User: The target is a heat-shock protein from Aeromonadaceae: MKKSFAVLLTVLLAGCSAGEQQDSMSAGTEVMTVTVGPQQADCVGVGPMKCLVVDGQLFYDRISGFEFEPGYQQTLQIERRQRFTPDNAPADASLYQYRLLQVLGKQKVMP

The starting nanobody, numbered sequentially along its chain, is: QVQLVESGGGVVQPGRSLRLSCAASGSSFSIELMGWYRQAPGKQRELVASITSSSGRTNYADSVKGRFTISRDNSKNTMYLQMNSLKPEDTAVYYCYARVVGSSSSGLRPDFHYWGQGTQVTVSS

Co-folded model of the target and the binder:
């Protein structure tokens, strides 16, 4: 006798209008995916320093919450926030700051 | 890539003036800010003056306010530091500095920092 599958239609989200704030935070804040290389490079900021290599370029800024590991390429989701406009920045300050949201991947790289 | 070449350093007596120049070349990036730093023997490098490209807003160290004037000639990619009423404590190597903010397809806005090789300023009797 007949097979009856009750297809339970998925529960729709119960109309939670938890305040939409995306419109008000578009300026100066952006989320992106980047790749950090397995080695740091020598660079010169105010004095000699080590830089991350991010997307194949020297990257003078820090990524807050990220710990560099020699020998590993890491794929990160990060947030960029604008700290200063060109007109109000201190001379030796970066205009942007970055923080780690999530490590998406980590791969050991042979030298 | 930006290359910076300083000129105008020398030896002068206290109370005299010097004018430093910094020529920027080889840049396909917009220079967002230029400035002068100095380093005396045994001291850390310190900001002297800076100027933004967009508005020409200036910033000065307290020790040089009223004596030094920074300016920029955008048509020549050249920055100047007019140093008046020089004092022995102004003796240092003066470095030209430029900040360039780049972009990438991932959305990075990397800050690039370029330095000149420095020019010596000596103020002594």
């Amino acid at each position: 006798m007949k097979k009856s599958f009750a297809v339970l239609l998925t529960v729709l989200l119960a109309g939670c209008s938890a305040g939409e704030q995306q419109d008000s935070m578009s300026a100066g804040t952006e989320v992106m995916t980047v790749t950090v290389g397995p080695q740091q490079a020598d660079c010169v900021g105010v004095g000699p320093m080590k830089c991350l290599v991010v997307d194949g370029q020297l990257f003078y800024d820090r990524i807050s919450g990220f710990e560099f590991e020699p020998g590993y390429q890491q794929t990160l989701q990060i947030e960029r926030r604008q700290r200063f406009t060109p007109d109000n920045a201190p001379a030796d300050a970066s205009l942007y700051q970055y923080r780690l949201l999530q490590v998406l991947g980590k791969q050991k790289v042979m030298p | 890539q930006v290359q910076l070449v300083e000129s105008g350093g020398g030896v002068v007596q206290p109370g005299r003036s010097l004018r430093l120049s910094c020529a920027a070349s080889g840049s396909s990036f917009s220079i967002e800010l230029m400035g002068w730093y100095r380093q005396a023997p045994g001291k850390q490098r310190e900001l002297v003056a800076s100027i933004t490209s967009s508005s020409g807003r200036t910033n000065y160290a307290d020790s040089v306010k009223g004596r030094f004037t920074i300016s920029r000639d955008n048509s020549k990619n050249t920055m100047y530091l007019q140093m008046n009423s020089l004092k022995p404590e102004d003796t240092a190597v003066y470095y030209c500095y430029a900040r360039v903010v780049g972009s990438s397809s991932s959305g990075l806005r990397p800050d690039f920092h370029y330095w000149g090789q420095g020019t010596q300023v000596t103020v002594s009797s």

Reply: Every structure and binding effect here is a computer prediction rather than a measurement.

User: The binder's S106, in CDR3, has no stable target contact. In what direction, if any, would S106Y move binding?

Reply: Sharply downward, by prediction. The design has no reliable bound pose, so contacts cannot explain the loss.

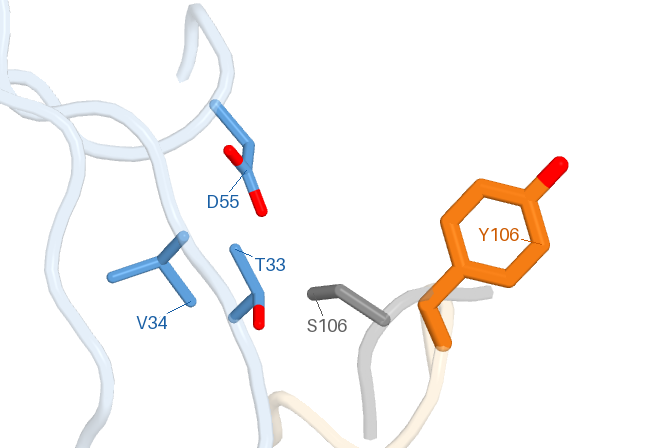
S106Y near target T33, V34 and D55, with the old side chain gray, the new one orange and target residues blue. Each close-up shows one of several predicted models, with close polar atoms joined by dashes; a bond that most other predictions lack is treated as absent in the text.

User: CDR3's L108 rests against target M32. Which direction does binding move with L108Y?

Reply: Predicted binding falls steeply. No trustworthy pose emerges, though the rigid ring may be harder to accommodate than leucine.

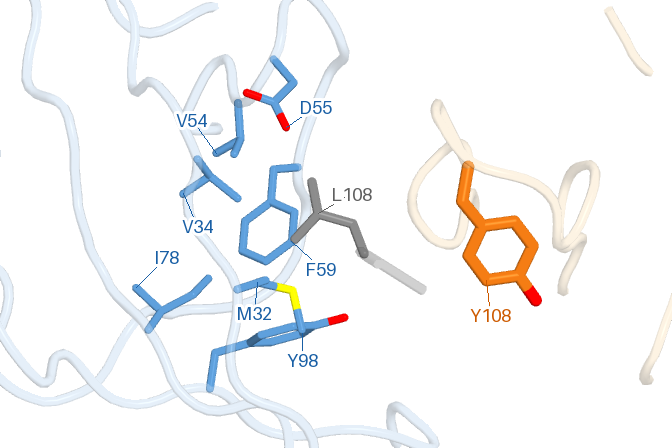
L108Y laid onto the earlier pose, near target M32, V54 and F59.

User: Y97, at the base of CDR3, grazes target A91. Predict the consequence of Y97G for target engagement.

Reply: Probably much weaker engagement. The complex is uncertain, but replacing a ring with flexible glycine may remove support for the loop.

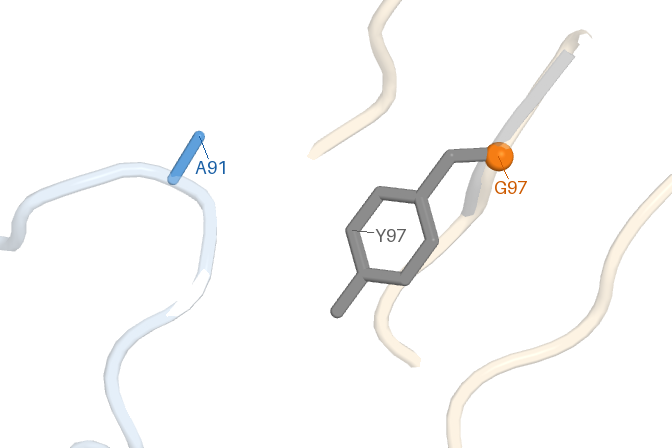
Y97G laid onto the earlier pose, beside target A91.

User: CDR3's V101 lies against target L95. Would V101K move binding, and which way?

Reply: Far downward in the prediction, with no dependable pose. Lysine's charge may be a poor match for that hydrophobic neighbor.

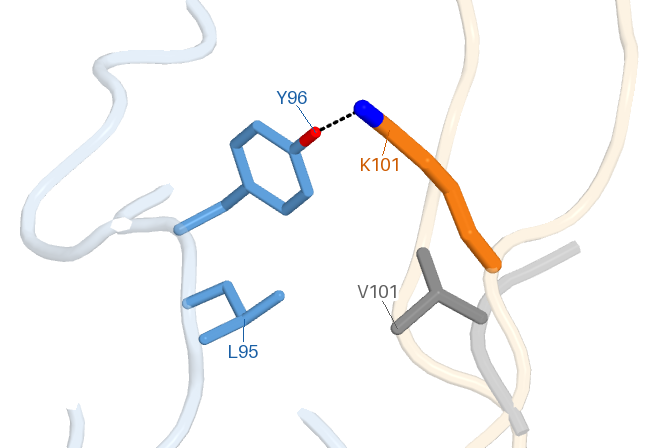
V101K beside target L95 and Y96.

User: Back at binder S106, which lacks a steady partner, where does binding go with S106V?

Reply: It is predicted to fall. The nanobody cannot be placed with confidence, so the cause stays open.

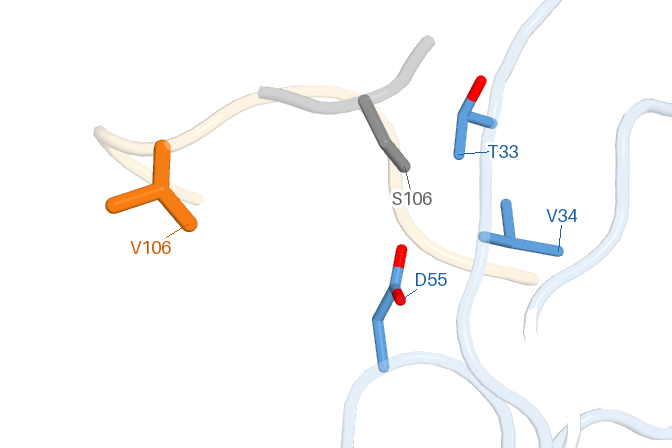
S106V laid onto the earlier pose, near target T33, V34 and D55.

User: What does V101L, at the binder's contact with target L95, do to engagement?

Reply: It probably weakens it greatly. Leucine keeps the hydrophobic character, but without a credible pose, its extra length is only a possible culprit.

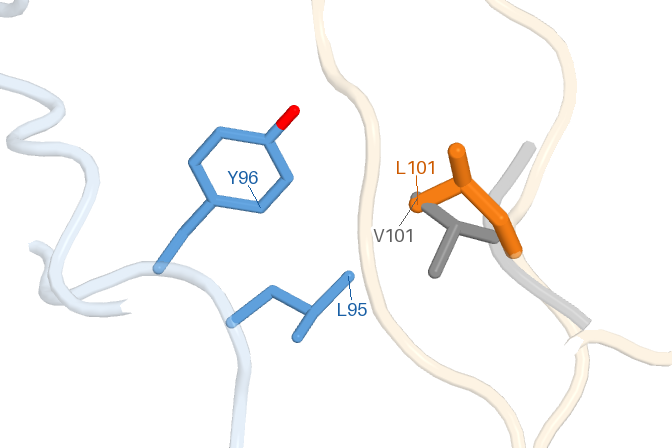
V101L beside target L95 and Y96.

User: CDR3's G107 makes no lasting target contact. In what direction, if any, would G107L move binding?

Reply: Steeply downward, as modelled. The pose is unresolved, but the loop may need a backbone shape that glycine adopts more easily.

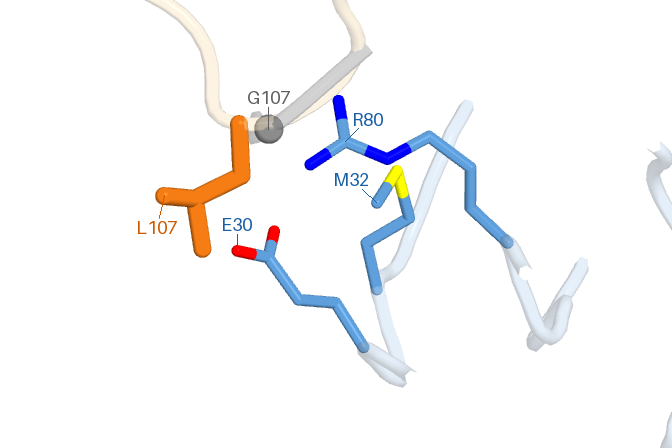
G107L near target E30, M32 and R80.

User: Which way does binding move with L108F, replacing the binder leucine that meets target M32?

Reply: Downward, by prediction, again without a reliable pose. As with tyrosine, a ring may fit poorly. The starting design remains the current lead.

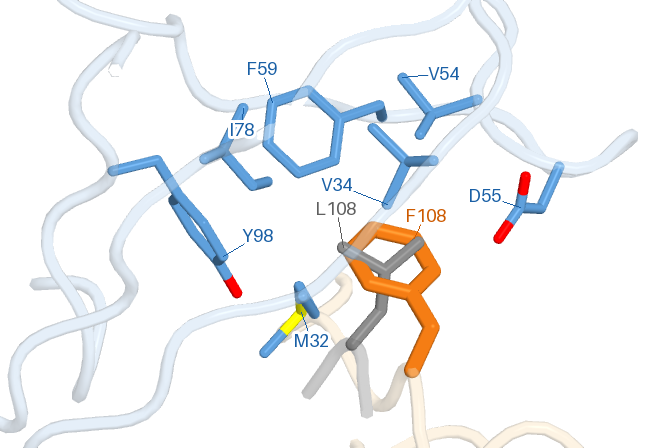
L108F among target M32, V54, F59 and Y98.

User: CDR3's D111 hydrogen-bonds to the target's L95 backbone and sits near its D61. Predict the consequence of D111H.

Reply: Probably stronger engagement, making this the current lead. H111 keeps the hydrogen bond and nestles against target S94, L95 and Y96. Removing a negative charge beside D61 plausibly relieves repulsion, while the ring adds packing. Elsewhere, binder Y37 and W115 reach target V46, and binder H113 replaces W115 against target G45.

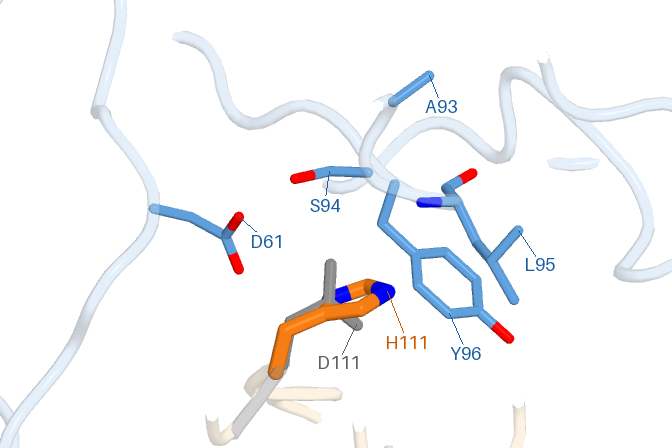
D111H near target D61, S94, L95 and Y96.

User: With D111H in place, binder S106 hydrogen-bonds to target D55. In what direction, if any, would S106Y move binding now?

Reply: Far downward, according to the prediction. No convincing pose appears, but the tyrosine and valine results together suggest this spot prefers something small and polar.

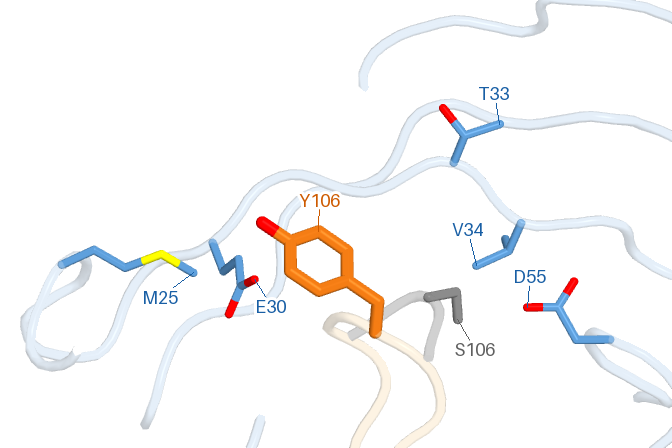
S106Y near target E30, T33 and D55.

User: Binder V101 now only brushes target L95 and Y96. Which direction does binding move with V101L?

Reply: Nowhere; predicted binding stays about flat, so valine is kept. Leucine settles against target Y96 without evident benefit. Its earlier cost apparently depends on the surrounding design.

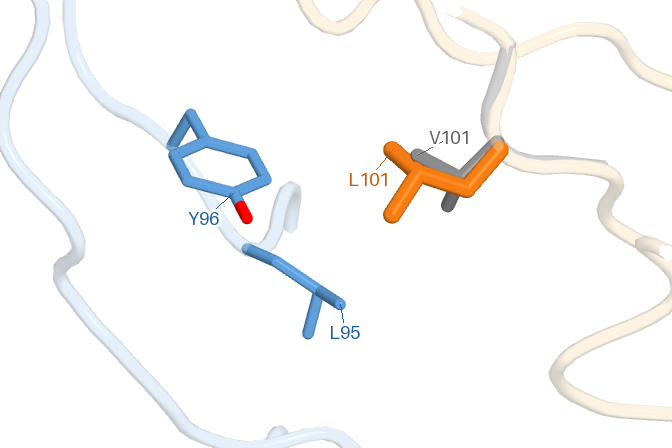
V101L next to target L95 and Y96.

User: CDR3's R99 hydrogen-bonds to the backbone of target A93. What does R99K mean for engagement?

Reply: Probably stronger engagement, and R99K joins D111H in the current lead. K99 bonds to the backbones of target A91 and A93 and leans on A91, so the slimmer lysine may fit this loop better. Binder H111 loses its target L95 contacts but meets Y60, and binder H113 reaches target D92.

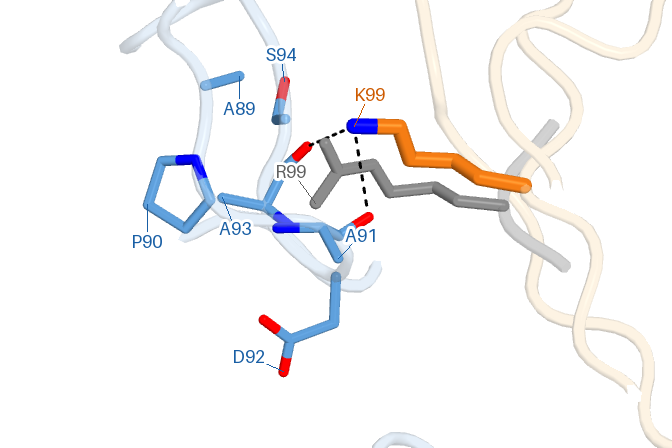
R99K beside the target stretch from A89 to S94.

User: CDR2's S50 lightly touches target A91. Would S50N shift binding, and which way?

Reply: Downward, by prediction. N50 still only skims A91, while binder L33 and L47 lose their packing against it. The larger side chain may nudge that loop out of place.

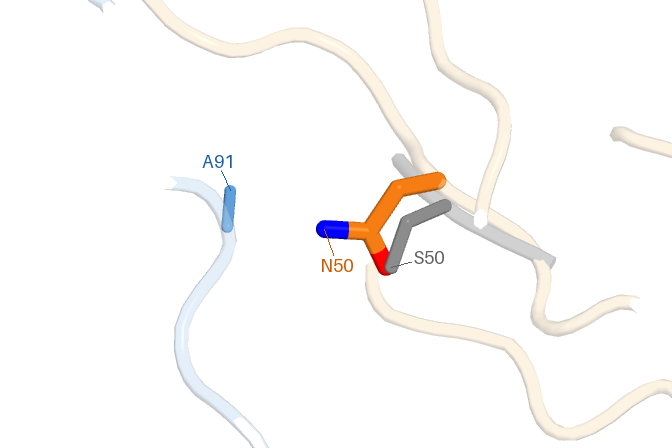
S50N beside target A91.

User: CDR2's T52 hydrogen-bonds to target D87. Which direction does binding move with T52Y?

Reply: It is expected to drop. Y52 lies against target P86 and D87 and bonds to the A89 backbone, and binder Y97 bonds to the target's A91 backbone. However, threonine's bond disappears, binder R57 stops packing against D87, and binder L33 and L47 leave A91. Those losses seem to outweigh the gains.

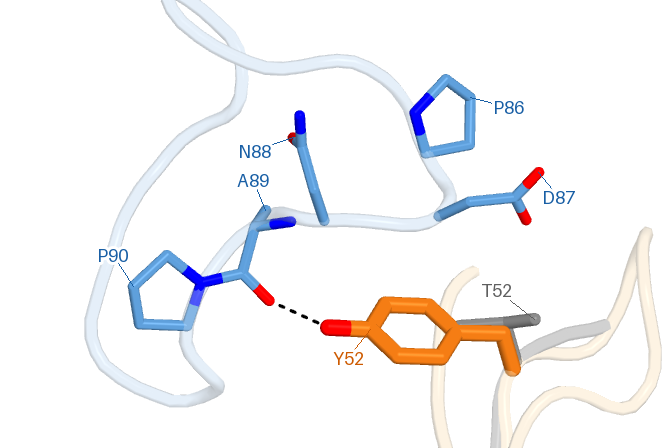
T52Y near target P86, D87 and A89.

User: CDR3's P110 sits against target F59. Predict the consequence of P110Y for engagement.

Reply: Probably far weaker engagement. There is no dependable pose to inspect, though proline's rigidity may help shape CDR3.

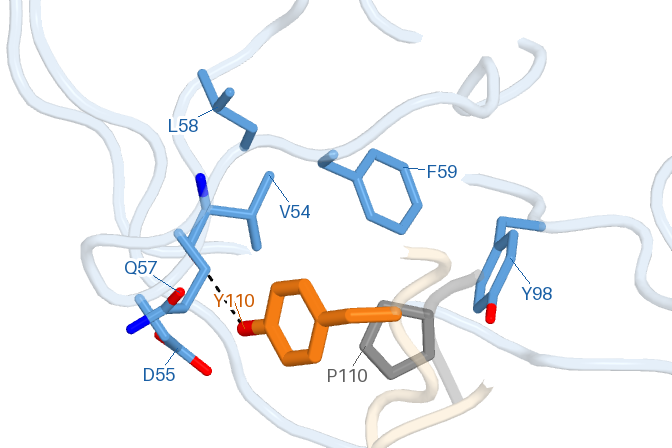
P110Y near target Q57, L58 and F59.

User: Binder L108 now nestles among target M32, V34, V54, F59 and Y98. In what direction, if any, would L108F move binding here?

Reply: Sharply downward, as computed. F108 loses M32 but keeps the other partners. Binder H111 trades packing against target Y60 for a bond to S94, binder Y97 bonds to the target's A91 backbone, and binder F112 meets target Q57. These shifts hardly explain so large a drop, but branched leucine may suit this hydrophobic patch better than a flat ring.

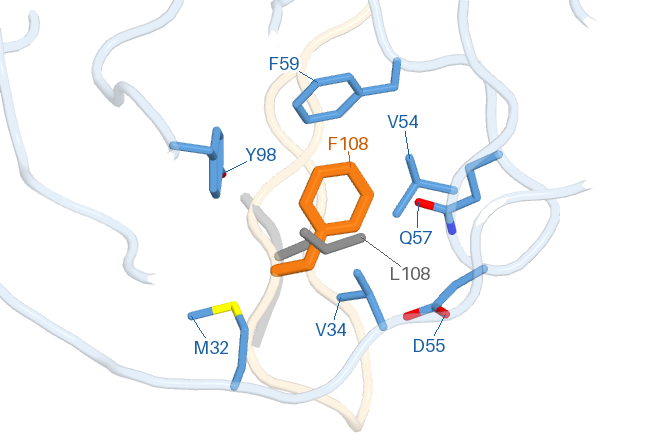
L108F among target M32, V34, V54, F59 and Y98.

User: CDR3's H113 contacts target G45, Y60 and D92. Which direction does binding move with H113K?

Reply: Upward, by prediction, so the current lead takes H113K. K113 packs against Y60 and D92, bonds to Y60 through its own backbone, and bonds to the backbone of D92. Lysine's reach and flexibility may allow this arrangement. Binder Y97 gains packing and a bond at target A91, where binder K99 loses its bond. Binder L108 leaves target V34 but forms a backbone bond to Y98, and binder H111 leaves target Y60.

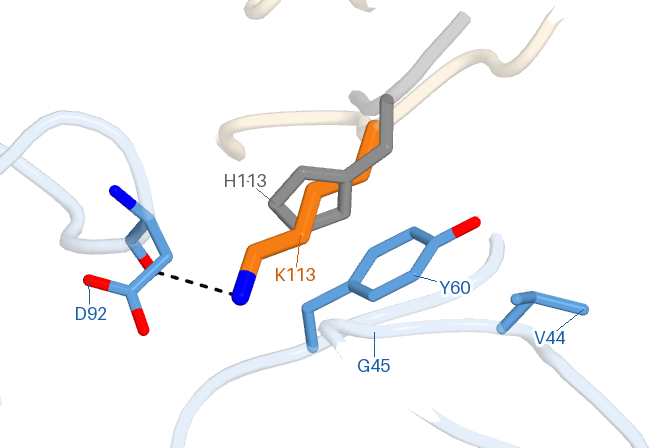
H113K near target V44, G45, Y60 and D92.

User: Which design is best overall?

Reply: The one carrying D111H, R99K and H113K, predicted to bind far better than the start and with a confidently modelled interface: QVQLVESGGGVVQPGRSLRLSCAASGSSFSIELMGWYRQAPGKQRELVASITSSSGRTNYADSVKGRFTISRDNSKNTMYLQMNSLKPEDTAVYYCYAKVVGSSSSGLRPHFKYWGQGTQVTVSS

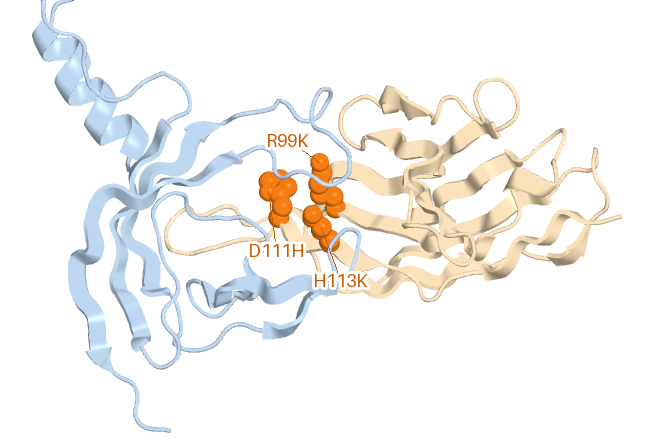
The whole final complex, with the target pale blue, the binder pale orange and the mutated side chains as orange spheres.

User: What does this target want from a binder?

Reply: The predictions favor an interface carried largely by CDR3. They favor histidine over aspartate at 111, against target S94 to Y96 and near acidic D61, and lysines at 99 and 113 that donate hydrogen bonds to the target backbone between P90 and A93. Leucine at 108 suits the hydrophobic patch of target M32, V54, F59 and Y98. Small polar S106 bonds to target D55, while Y97, G107 and P110 appear worth keeping, perhaps for the binder loop's shape.

Outside CDR3, the modelled interface uses the hydroxyls of binder T52, S54 and S55 to hold target D87, and binder L33 and L47 to cradle target A91.

The predictions disfavor aromatic rings at binder positions 52, 108 and 110, added bulk at 50, 106 and 107, and, at least in the starting design, lysine at 101. Extra contacts alone do not ensure better predicted binding, especially when existing ones are displaced.